The surface this binder covers is a helical stretch of the target and the loop beside it, where acidic side chains lie among exposed leucines. The target is a carrier domain-containing protein from Streptomycetaceae, possibly a single domain of it, and the binder is a nanobody.

Target sequence: MKVEEVVRCLLTDKFGVDASDIESHVPLRRLRMDSLALEELRLLVEERLDVDLDAVELTSRDTVGHLLGAVQSAARNGGTA

Starting nanobody: EVQLVESGGGLVQPGGSLRLSCAASGFTFSDHSMSWVRQAPGKGLEWIGRINKNGKASYNPSLKSLVTISRDNSKNTLYLQMNSLRAEDTATYYCATVATKGPYYGRLAYWGQGTTVTVSS

Predicted complex (target, then binder):
Amino acid sequence: MKVEEVVRCLLTDKFGVDASDIESHVPLRRLRMDSLALEELRLLVEERLDVDLDAVELTSRDTVGHLLGAVQSAARNGGTA
Amino acid sequence: EVQLVESGGGLVQPGGSLRLSCAASGFTFSDHSMSWVRQAPGKGLEWIGRINKNGKASYNPSLKSLVTISRDNSKNTLYLQMNSLRAEDTATYYCATVATKGPYYGRLAYWGQGTTVTVSS
């Protein structure tokens, strides 16, 4: 599964995040991912991976690991029931 | 061309309620997900929530208990109901929509001019 690669590429390419700062324990606020950026990231991830993230609730206090886990879970379930 | 015009802002007392409207034109409103975003003076943009074309709303978890988003497709109008307002809710409130085609797909590409809410005694 390429979830981590897609999310890392989106963070670096679309949001200007330094790739060396993207580590599982890092809170998204430390990457300057505010609530608007997170909403835009959710939409981009949905498009790239063809997953449904509508039920996913993330804040800037959540970590990169939380983000990746939520996306991976949605991808495993096909995004819908 | 796409136009979004917010209205309903003004001065409101702490603890008060206010409903904002966003009049949309230039696109098929019923086919678009709509969002509310705000910016407090001197602060960055804060996403409030979205409502999809089927009327299902999703919210910023930090604001979920304070706001309700609704839409009336027959009037091409998006609404934001705010309750129990506090001074920290003072901000300019924008409606926005995503691009559904082209190079800006998935980004909030179309924004209104904003309407200002001031919460003060």

Residues are numbered sequentially along each chain, not by an antibody scheme. Every structure and outcome here is a computed view of the interface, and none comes from the laboratory. Each mutant changes the template, meaning the best nanobody so far, which at first is the starting design.

## Mutant 1: Leu108→Asn

Leu108, in the binder's CDR3 loop, hydrogen-bonds through its backbone to target Glu40. What is the predicted binding consequence of Leu108→Asn?

Decline. The mutant cannot be placed reliably on the target, and the template stays. Asparagine offers the same backbone, so the loss probably involves leucine's nonpolar side chain.

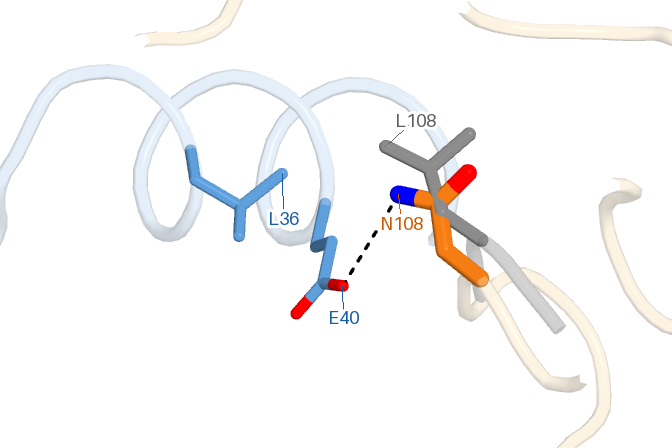
Leu108→Asn, with the old side chain in gray, the new one in orange, and target Leu36 and Glu40 in blue. These views use one predicted model apiece and draw its polar contacts as dashes; the discussion ignores those that don't recur across predictions.

## Mutant 2: Arg50→Tyr/Tyr105→Asn

Arg50, in CDR2, forms salt bridges with target Glu39 and Asp54 and hydrogen-bonds to the Asp54 backbone. It also rests against Glu39 and the target's like-charged Arg42. Tyr105, in CDR3, touches and hydrogen-bonds to target Glu47. Does Arg50→Tyr/Tyr105→Asn do anything to binding at all?

Yes, it greatly weakens predicted binding and is dropped. No dependable arrangement of the complex emerges, and this pair alone cannot show which change is responsible.

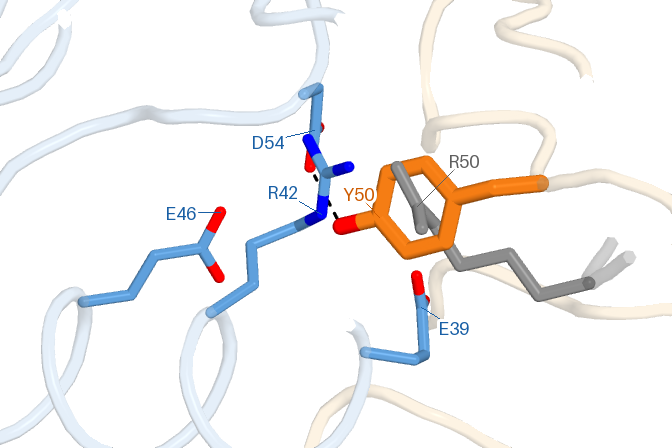
Arg50→Tyr beside target Glu39, Arg42, Glu46 and Asp54.

## Mutant 3: Ser58→Tyr

Ser58, in CDR2, hydrogen-bonds to target Asp54. Does Ser58→Tyr compromise binding?

It doesn't; it strengthens predicted binding, and Tyr58 enters the template. The ring lies against target Asp54, which gains a hydrogen bond from binder Asn52 and loses its salt bridge with binder Lys56. The broader contact and new bond may outweigh that loss.

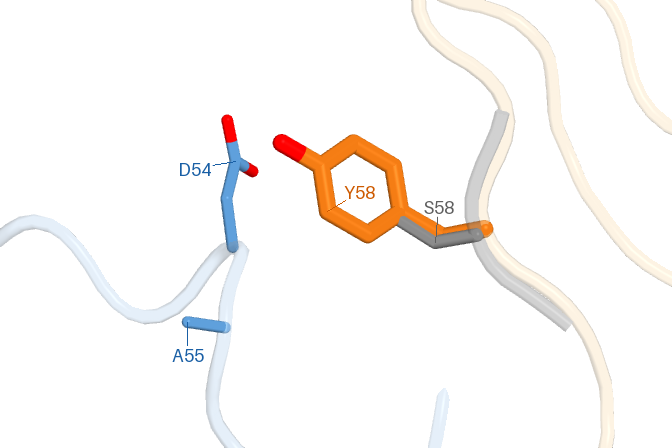
Ser58→Tyr beside target Asp54 and Ala55.

## Mutant 4: Arg107→Asn

Arg107, in CDR3, lies against target Glu40 and Leu44 and forms a salt bridge with that glutamate. Which word sums up the modelled effect of Arg107→Asn on binding?

Decline, so Arg107 stays. Asn107 makes no lasting contact, and two other links disappear: the salt bridge from binder Arg50 to target Asp54, and the backbone bond from binder Leu108 to target Glu40. A short, neutral side chain probably cannot anchor the loop here.

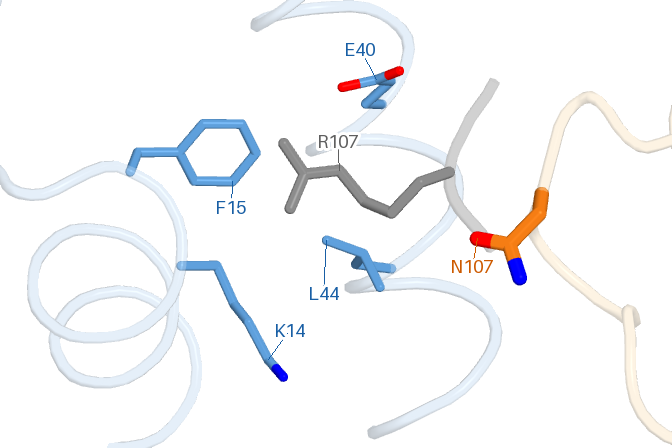
Arg107→Asn among target Lys14, Phe15, Glu40 and Leu44.

## Mutant 5: Tyr58→Thr

The template's Tyr58 rests on target Asp54. Does Tyr58→Thr make any difference to binding?

Yes, it is predicted to weaken it, and the template keeps Tyr58. Thr58 hydrogen-bonds to the backbone of target Asp54, which in this setting apparently does not make up for losing the ring.

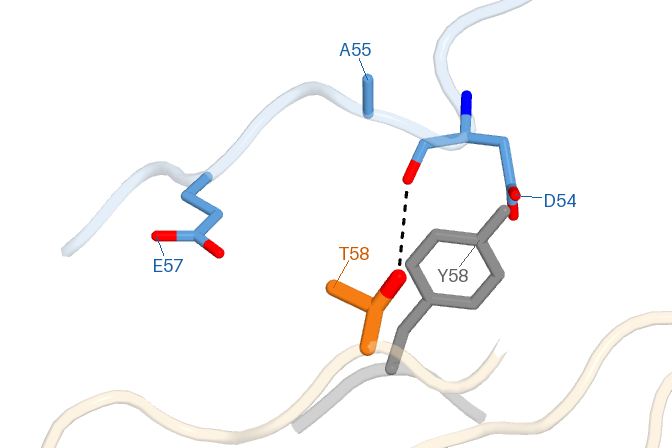
Tyr58→Thr near target Asp54, Ala55 and Glu57.

## Mutant 6: Arg50→Gln/Tyr105→Asn

Binder Arg50 pairs with target Glu39 and Asp54, while binder Tyr105 leans on target Glu47. Is binding compromised by Arg50→Gln/Tyr105→Asn?

Yes, severely, in the prediction, and neither change is kept. The nanobody finds no convincing position. Both new amides can form hydrogen bonds, but they supply neither the charge nor the ring, and either loss could matter.

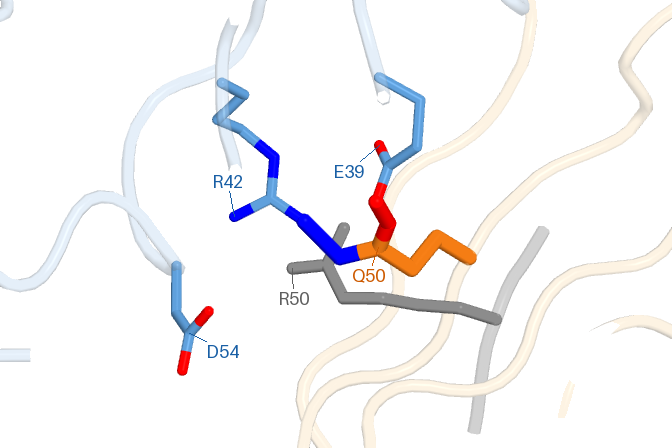
Arg50→Gln with target Glu39, Arg42 and Asp54.

## Mutant 7: Arg50→Asn/Tyr105→Phe

In the template, Arg50 bridges target Glu39 and Asp54, and Tyr105 touches target Glu47. In brief, what is Arg50→Asn/Tyr105→Phe expected to do to binding?

Weaken it sharply, so the template stands. The complex is too uncertain to show new contacts. Phenylalanine preserves the ring, which casts suspicion on the lost arginine without isolating it.

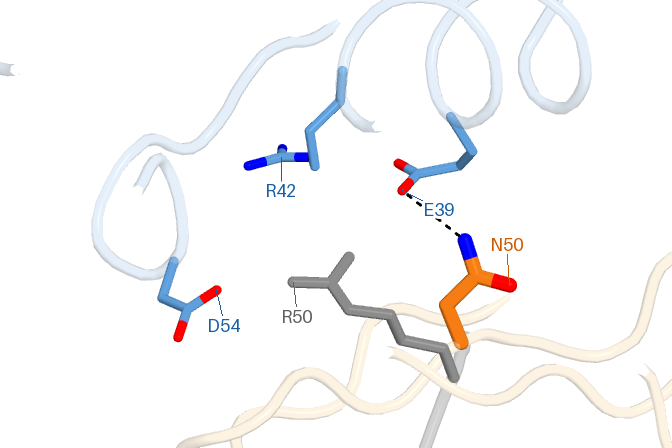
Arg50→Asn with target Glu39, Arg42 and Asp54.

## Mutant 8: Tyr58→Arg/Gly106→Ala

Binder Tyr58 contacts target Asp54, and Gly106 in CDR3 only grazes target Glu40, Leu43 and Leu44. Does Tyr58→Arg/Gly106→Ala affect binding at all?

Yes, computed binding weakens, and the pair is set aside. Arg58 forms a salt bridge with target Glu39 but presses against the target's positive Arg42, while Ala106 meets target Leu43 and Leu44. Binder Lys56 and Tyr105 regain their polar links to target Asp54 and Glu47, respectively.

Binder Arg50, however, trades contact with target Arg42 for Leu43 and loses both bonds to Asp54. Disturbing it may cost more than the added contacts return.

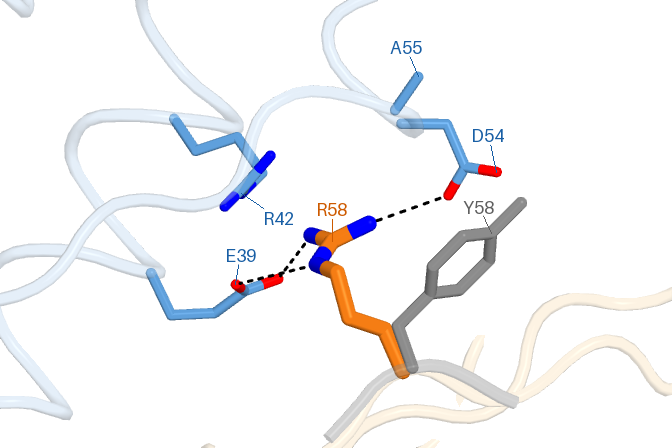
Tyr58→Arg among target Glu39, Arg42, Asp54 and Ala55.

## Mutant 9: Arg50→Trp/Gly106→Asn

Binder Arg50 holds target Glu39 and Asp54, while binder Gly106 brushes target Glu40, Leu43 and Leu44. What, briefly, is the predicted binding consequence of Arg50→Trp/Gly106→Asn?

A steep decline, and the template is unchanged. With no trustworthy placement to inspect, lost charge and crowding at either position all remain possible causes.

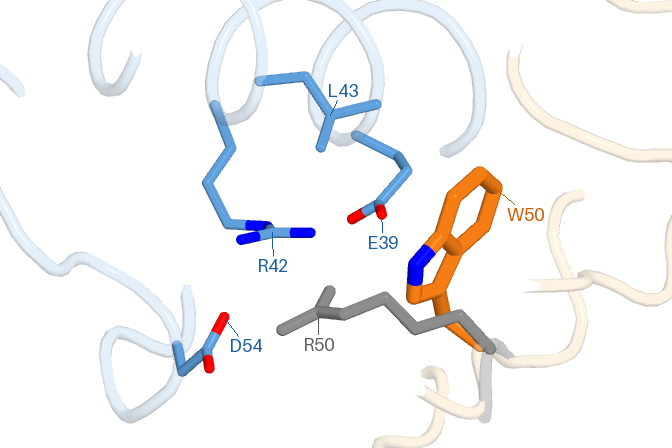
Arg50→Trp, laid onto the template's pose, with target Glu39, Arg42, Leu43 and Asp54.

## Mutant 10: Arg50→Pro/Asn52→Arg

Binder Arg50 and Asn52 both bond to target Asp54, and Arg50 also reaches target Glu39. Does Arg50→Pro/Asn52→Arg do anything to binding?

Yes, modelled binding is far weaker, and both changes are discarded. No clear binding geometry appears. An arginine two positions along seems unable to stand in for the original, although proline may also distort the backbone.

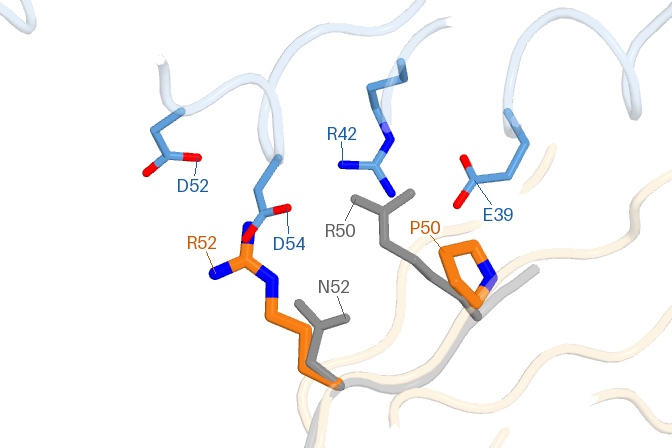
Arg50→Pro/Asn52→Arg, laid onto the template's pose, with target Glu39, Arg42, Asp52 and Asp54.

## Mutant 11: Arg50→Asn/Tyr58→Phe

Binder Tyr58 lies on target Asp54, one of the acids paired with binder Arg50. Does Arg50→Asn/Tyr58→Phe compromise binding?

Yes, predicted binding suffers badly, so the template stays. The mutant's position on the target is unresolved. Phenylalanine removes only a hydroxyl, making the missing arginine the likelier cause.

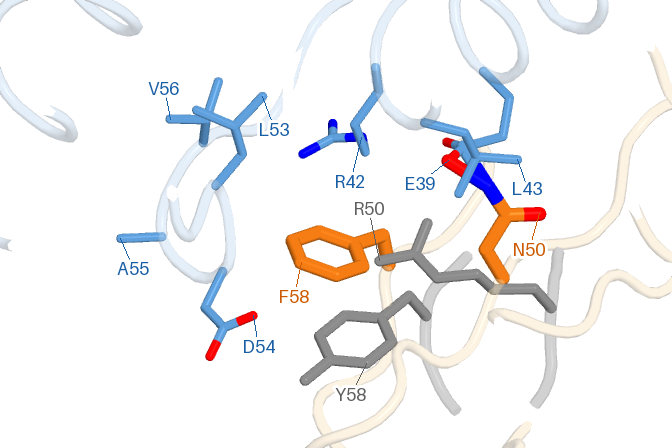
Arg50→Asn/Tyr58→Phe with target residues including Glu39, Arg42, Leu43 and Asp54.

## Mutant 12: Arg50→Gln

Binder Arg50 sits beside target Arg42 as it bridges target Glu39 and Asp54. In a word or two, how does computed binding respond to Arg50→Gln alone?

Large decline. The change is dropped, and no reliable complex is found. Glutamine is fairly long and polar but neutral, suggesting that hydrogen bonding alone is insufficient. This change could account for mutant 6 by itself.

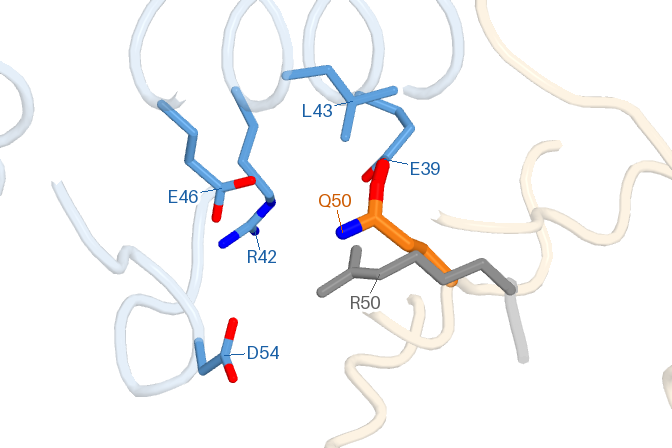
Arg50→Gln among target Glu39, Arg42, Leu43, Glu46 and Asp54.

## Mutant 13: Arg50→Asn

Besides making its salt bridges, binder Arg50 reaches the backbone of target Asp54. Does Arg50→Asn by itself alter binding?

Yes, predicted binding falls steeply, and arginine is retained. The nanobody has no well-defined placement, probably because asparagine lacks both charge and reach. Mutants 7 and 11 therefore say little about their phenylalanines.

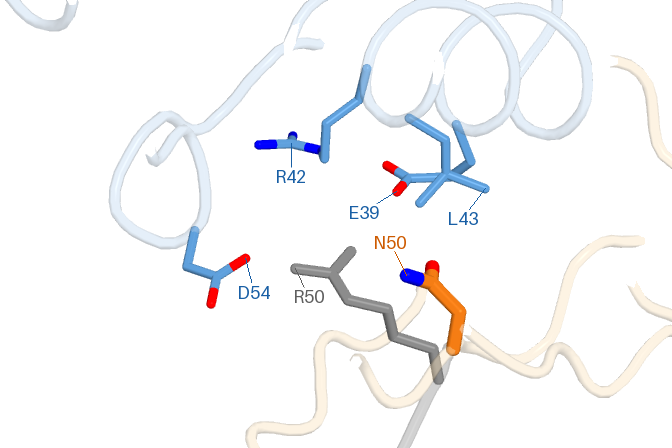
Arg50→Asn among target Glu39, Arg42, Leu43 and Asp54.

## Mutant 14: Arg50→Tyr

Binder Arg50 both pairs with the target's acids and lies along target Glu39 and Arg42. Does Arg50→Tyr alone impair binding?

Yes, it is predicted to impair it greatly, and the template stands. New contacts cannot be assigned with confidence. Bulk and a hydroxyl appear to be poor substitutes for a positive charge.

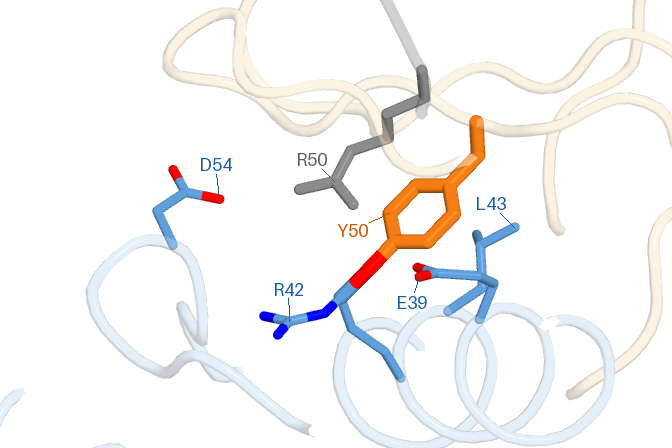
Arg50→Tyr among target Glu39, Arg42, Leu43 and Asp54.

## Mutant 15: Arg50→Trp

The flat, charged tip of binder Arg50 engages target Glu39 and Asp54. Put briefly, what is the expected effect of Arg50→Trp on binding?

A major decline, so the change is not kept. The complex is again poorly defined. Tryptophan is also flat and can donate a hydrogen bond, but being neutral and rigid, it probably cannot serve both acids.

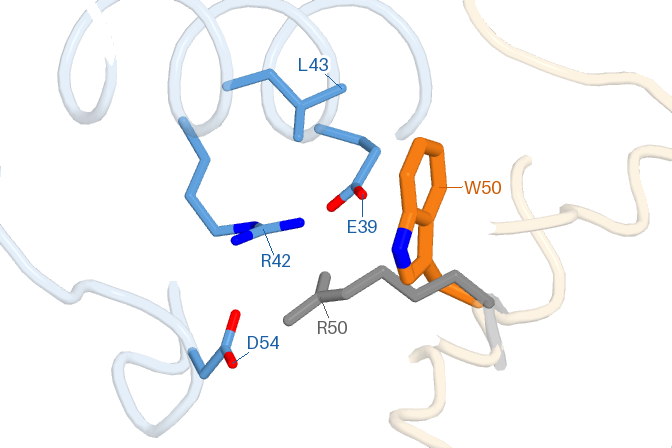
Arg50→Trp, overlaid on the template's pose, near target Glu39, Arg42, Leu43 and Asp54.

## Mutant 16: Arg50→Asp/Leu108→Val

Binder Arg50 pairs with target Glu39 and Asp54, and the backbone of binder Leu108 bonds to target Glu40. Does Arg50→Asp/Leu108→Val have any effect on binding?

Yes, modelled binding is much weaker, and the pair is dropped. No credible placement results. Aspartate would likely repel the target's acids, while valine's contribution cannot be separated out.

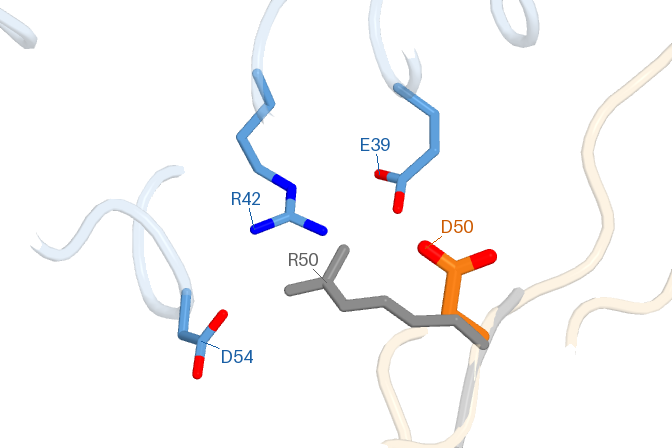
Arg50→Asp, overlaid on the template's pose, near target Glu39, Arg42 and Asp54.

## Mutant 17: Val98→Pro/Tyr104→Arg

In CDR3, Val98 only just reaches target Leu43, and Tyr104 has no consistent target contact. Does Val98→Pro/Tyr104→Arg compromise binding?

It doesn't; predicted binding strengthens, and both changes join the template. Pro98 settles against target Leu43, and binder Leu108 now meets target Leu36. Arg104 has no steady partner either.

Proline may shape the loop to fit the leucines, and arginine may help through longer-range attraction to an acidic surface. Neither is tested alone, so the credit stays with the pair.

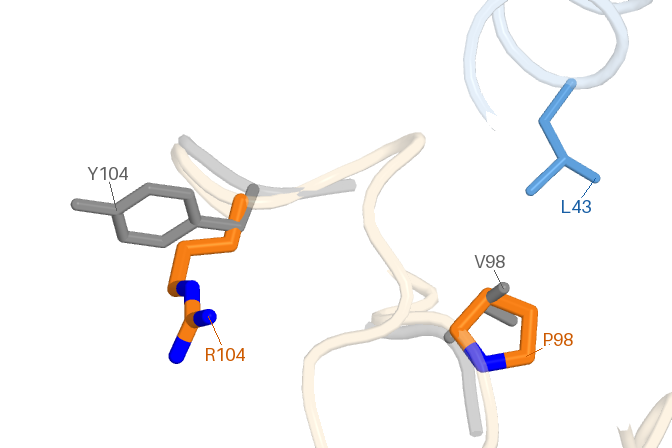
Val98→Pro/Tyr104→Arg with target Leu43.

## Mutant 18: Tyr58→Ser/Tyr105→Phe

Binder Tyr58 rests on target Asp54, and binder Tyr105 on target Glu47. What is the predicted binding consequence of Tyr58→Ser/Tyr105→Phe?

Improvement, and both changes are carried forward. Phe105 lies against target Leu44 as well as Glu47. Ser58 hydrogen-bonds to the backbone of target Asp54, and that aspartate regains its salt bridge with binder Lys56 while losing its bond to binder Asn52.

A more hydrophobic ring plausibly suits target Leu44. Because tyrosine outperforms serine in mutant 3, the return to serine may be a help in this new setting or a cost that Phe105 offsets.

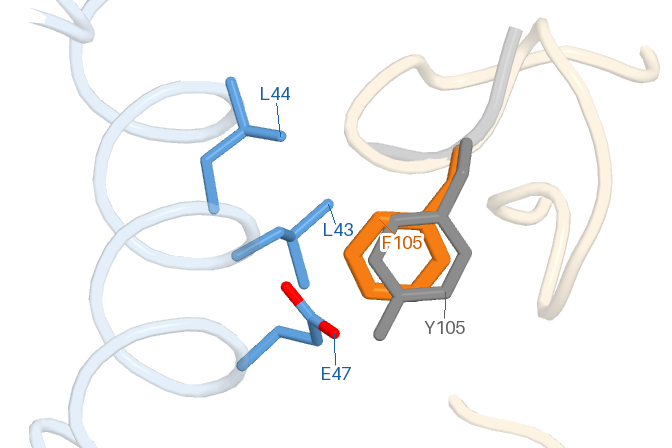
Tyr105→Phe beside target Leu43, Leu44 and Glu47.

## Mutant 19: Arg50→Gln/Lys56→Ser

Arg50 and Lys56, both in CDR2, form salt bridges with target Asp54, and Arg50 also pairs with target Glu39. Does Arg50→Gln/Lys56→Ser do anything to binding at all?

Yes, it greatly weakens predicted binding, and the template stays. No dependable complex emerges. Target Asp54 loses both positive partners, but Arg50→Gln is very damaging on its own, so the value of Lys56 remains uncertain.

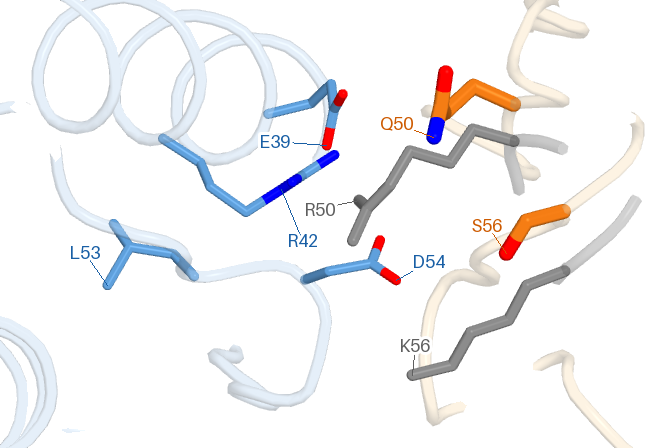
Arg50→Gln/Lys56→Ser with target Glu39, Arg42, Leu53 and Asp54.

## The resulting design

The best design overall is mutant 18, which differs from the start by Val98→Pro/Tyr104→Arg/Tyr105→Phe, with position 58 back at serine. It is predicted to bind far better than the starting nanobody, and its interface is modelled with confidence.

Final sequence: EVQLVESGGGLVQPGGSLRLSCAASGFTFSDHSMSWVRQAPGKGLEWIGRINKNGKASYNPSLKSLVTISRDNSKNTLYLQMNSLRAEDTATYYCATPATKGPRFGRLAYWGQGTTVTVSS

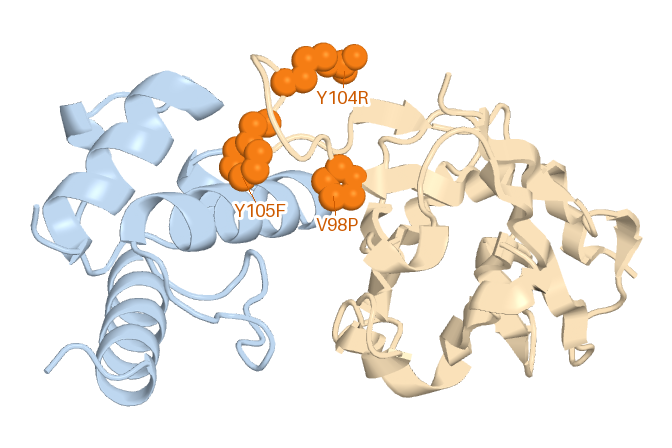
The whole final complex, with the target in pale blue, the binder in pale orange, and side chains that differ from the start as orange spheres.

## What this target wants from a binder

Above all, the predictions favor arginine at binder position 50, where a long, positive side chain spans target Glu39 and Asp54. They also favor arginine at 107, paired with target Glu40, and leucine at 108, whose backbone bonds to the same glutamate while the residue also meets target Leu36.

Over the target's other leucines, the favored design places nonpolar rings: Pro98 on Leu43 and Phe105 on Leu44. Each arrives with a second change, so its individual worth is inferred. Position 58 seems to depend on its surroundings, with tyrosine preferred in single changes and serine present in the best design.

The nanobody's framework supplies further contacts that no mutant tests. Its Leu45, Trp47 and Trp111 gather around target Leu36, its Pro61 touches target Thr59, and its Lys64 pairs with target Glu57.

The predictions argue against neutral, aromatic or acidic replacements for Arg50, asparagine at 107 or 108, and threonine in place of tyrosine at 58. They also suggest avoiding added contacts that come at the expense of the bonds between binder Arg50 and target Asp54.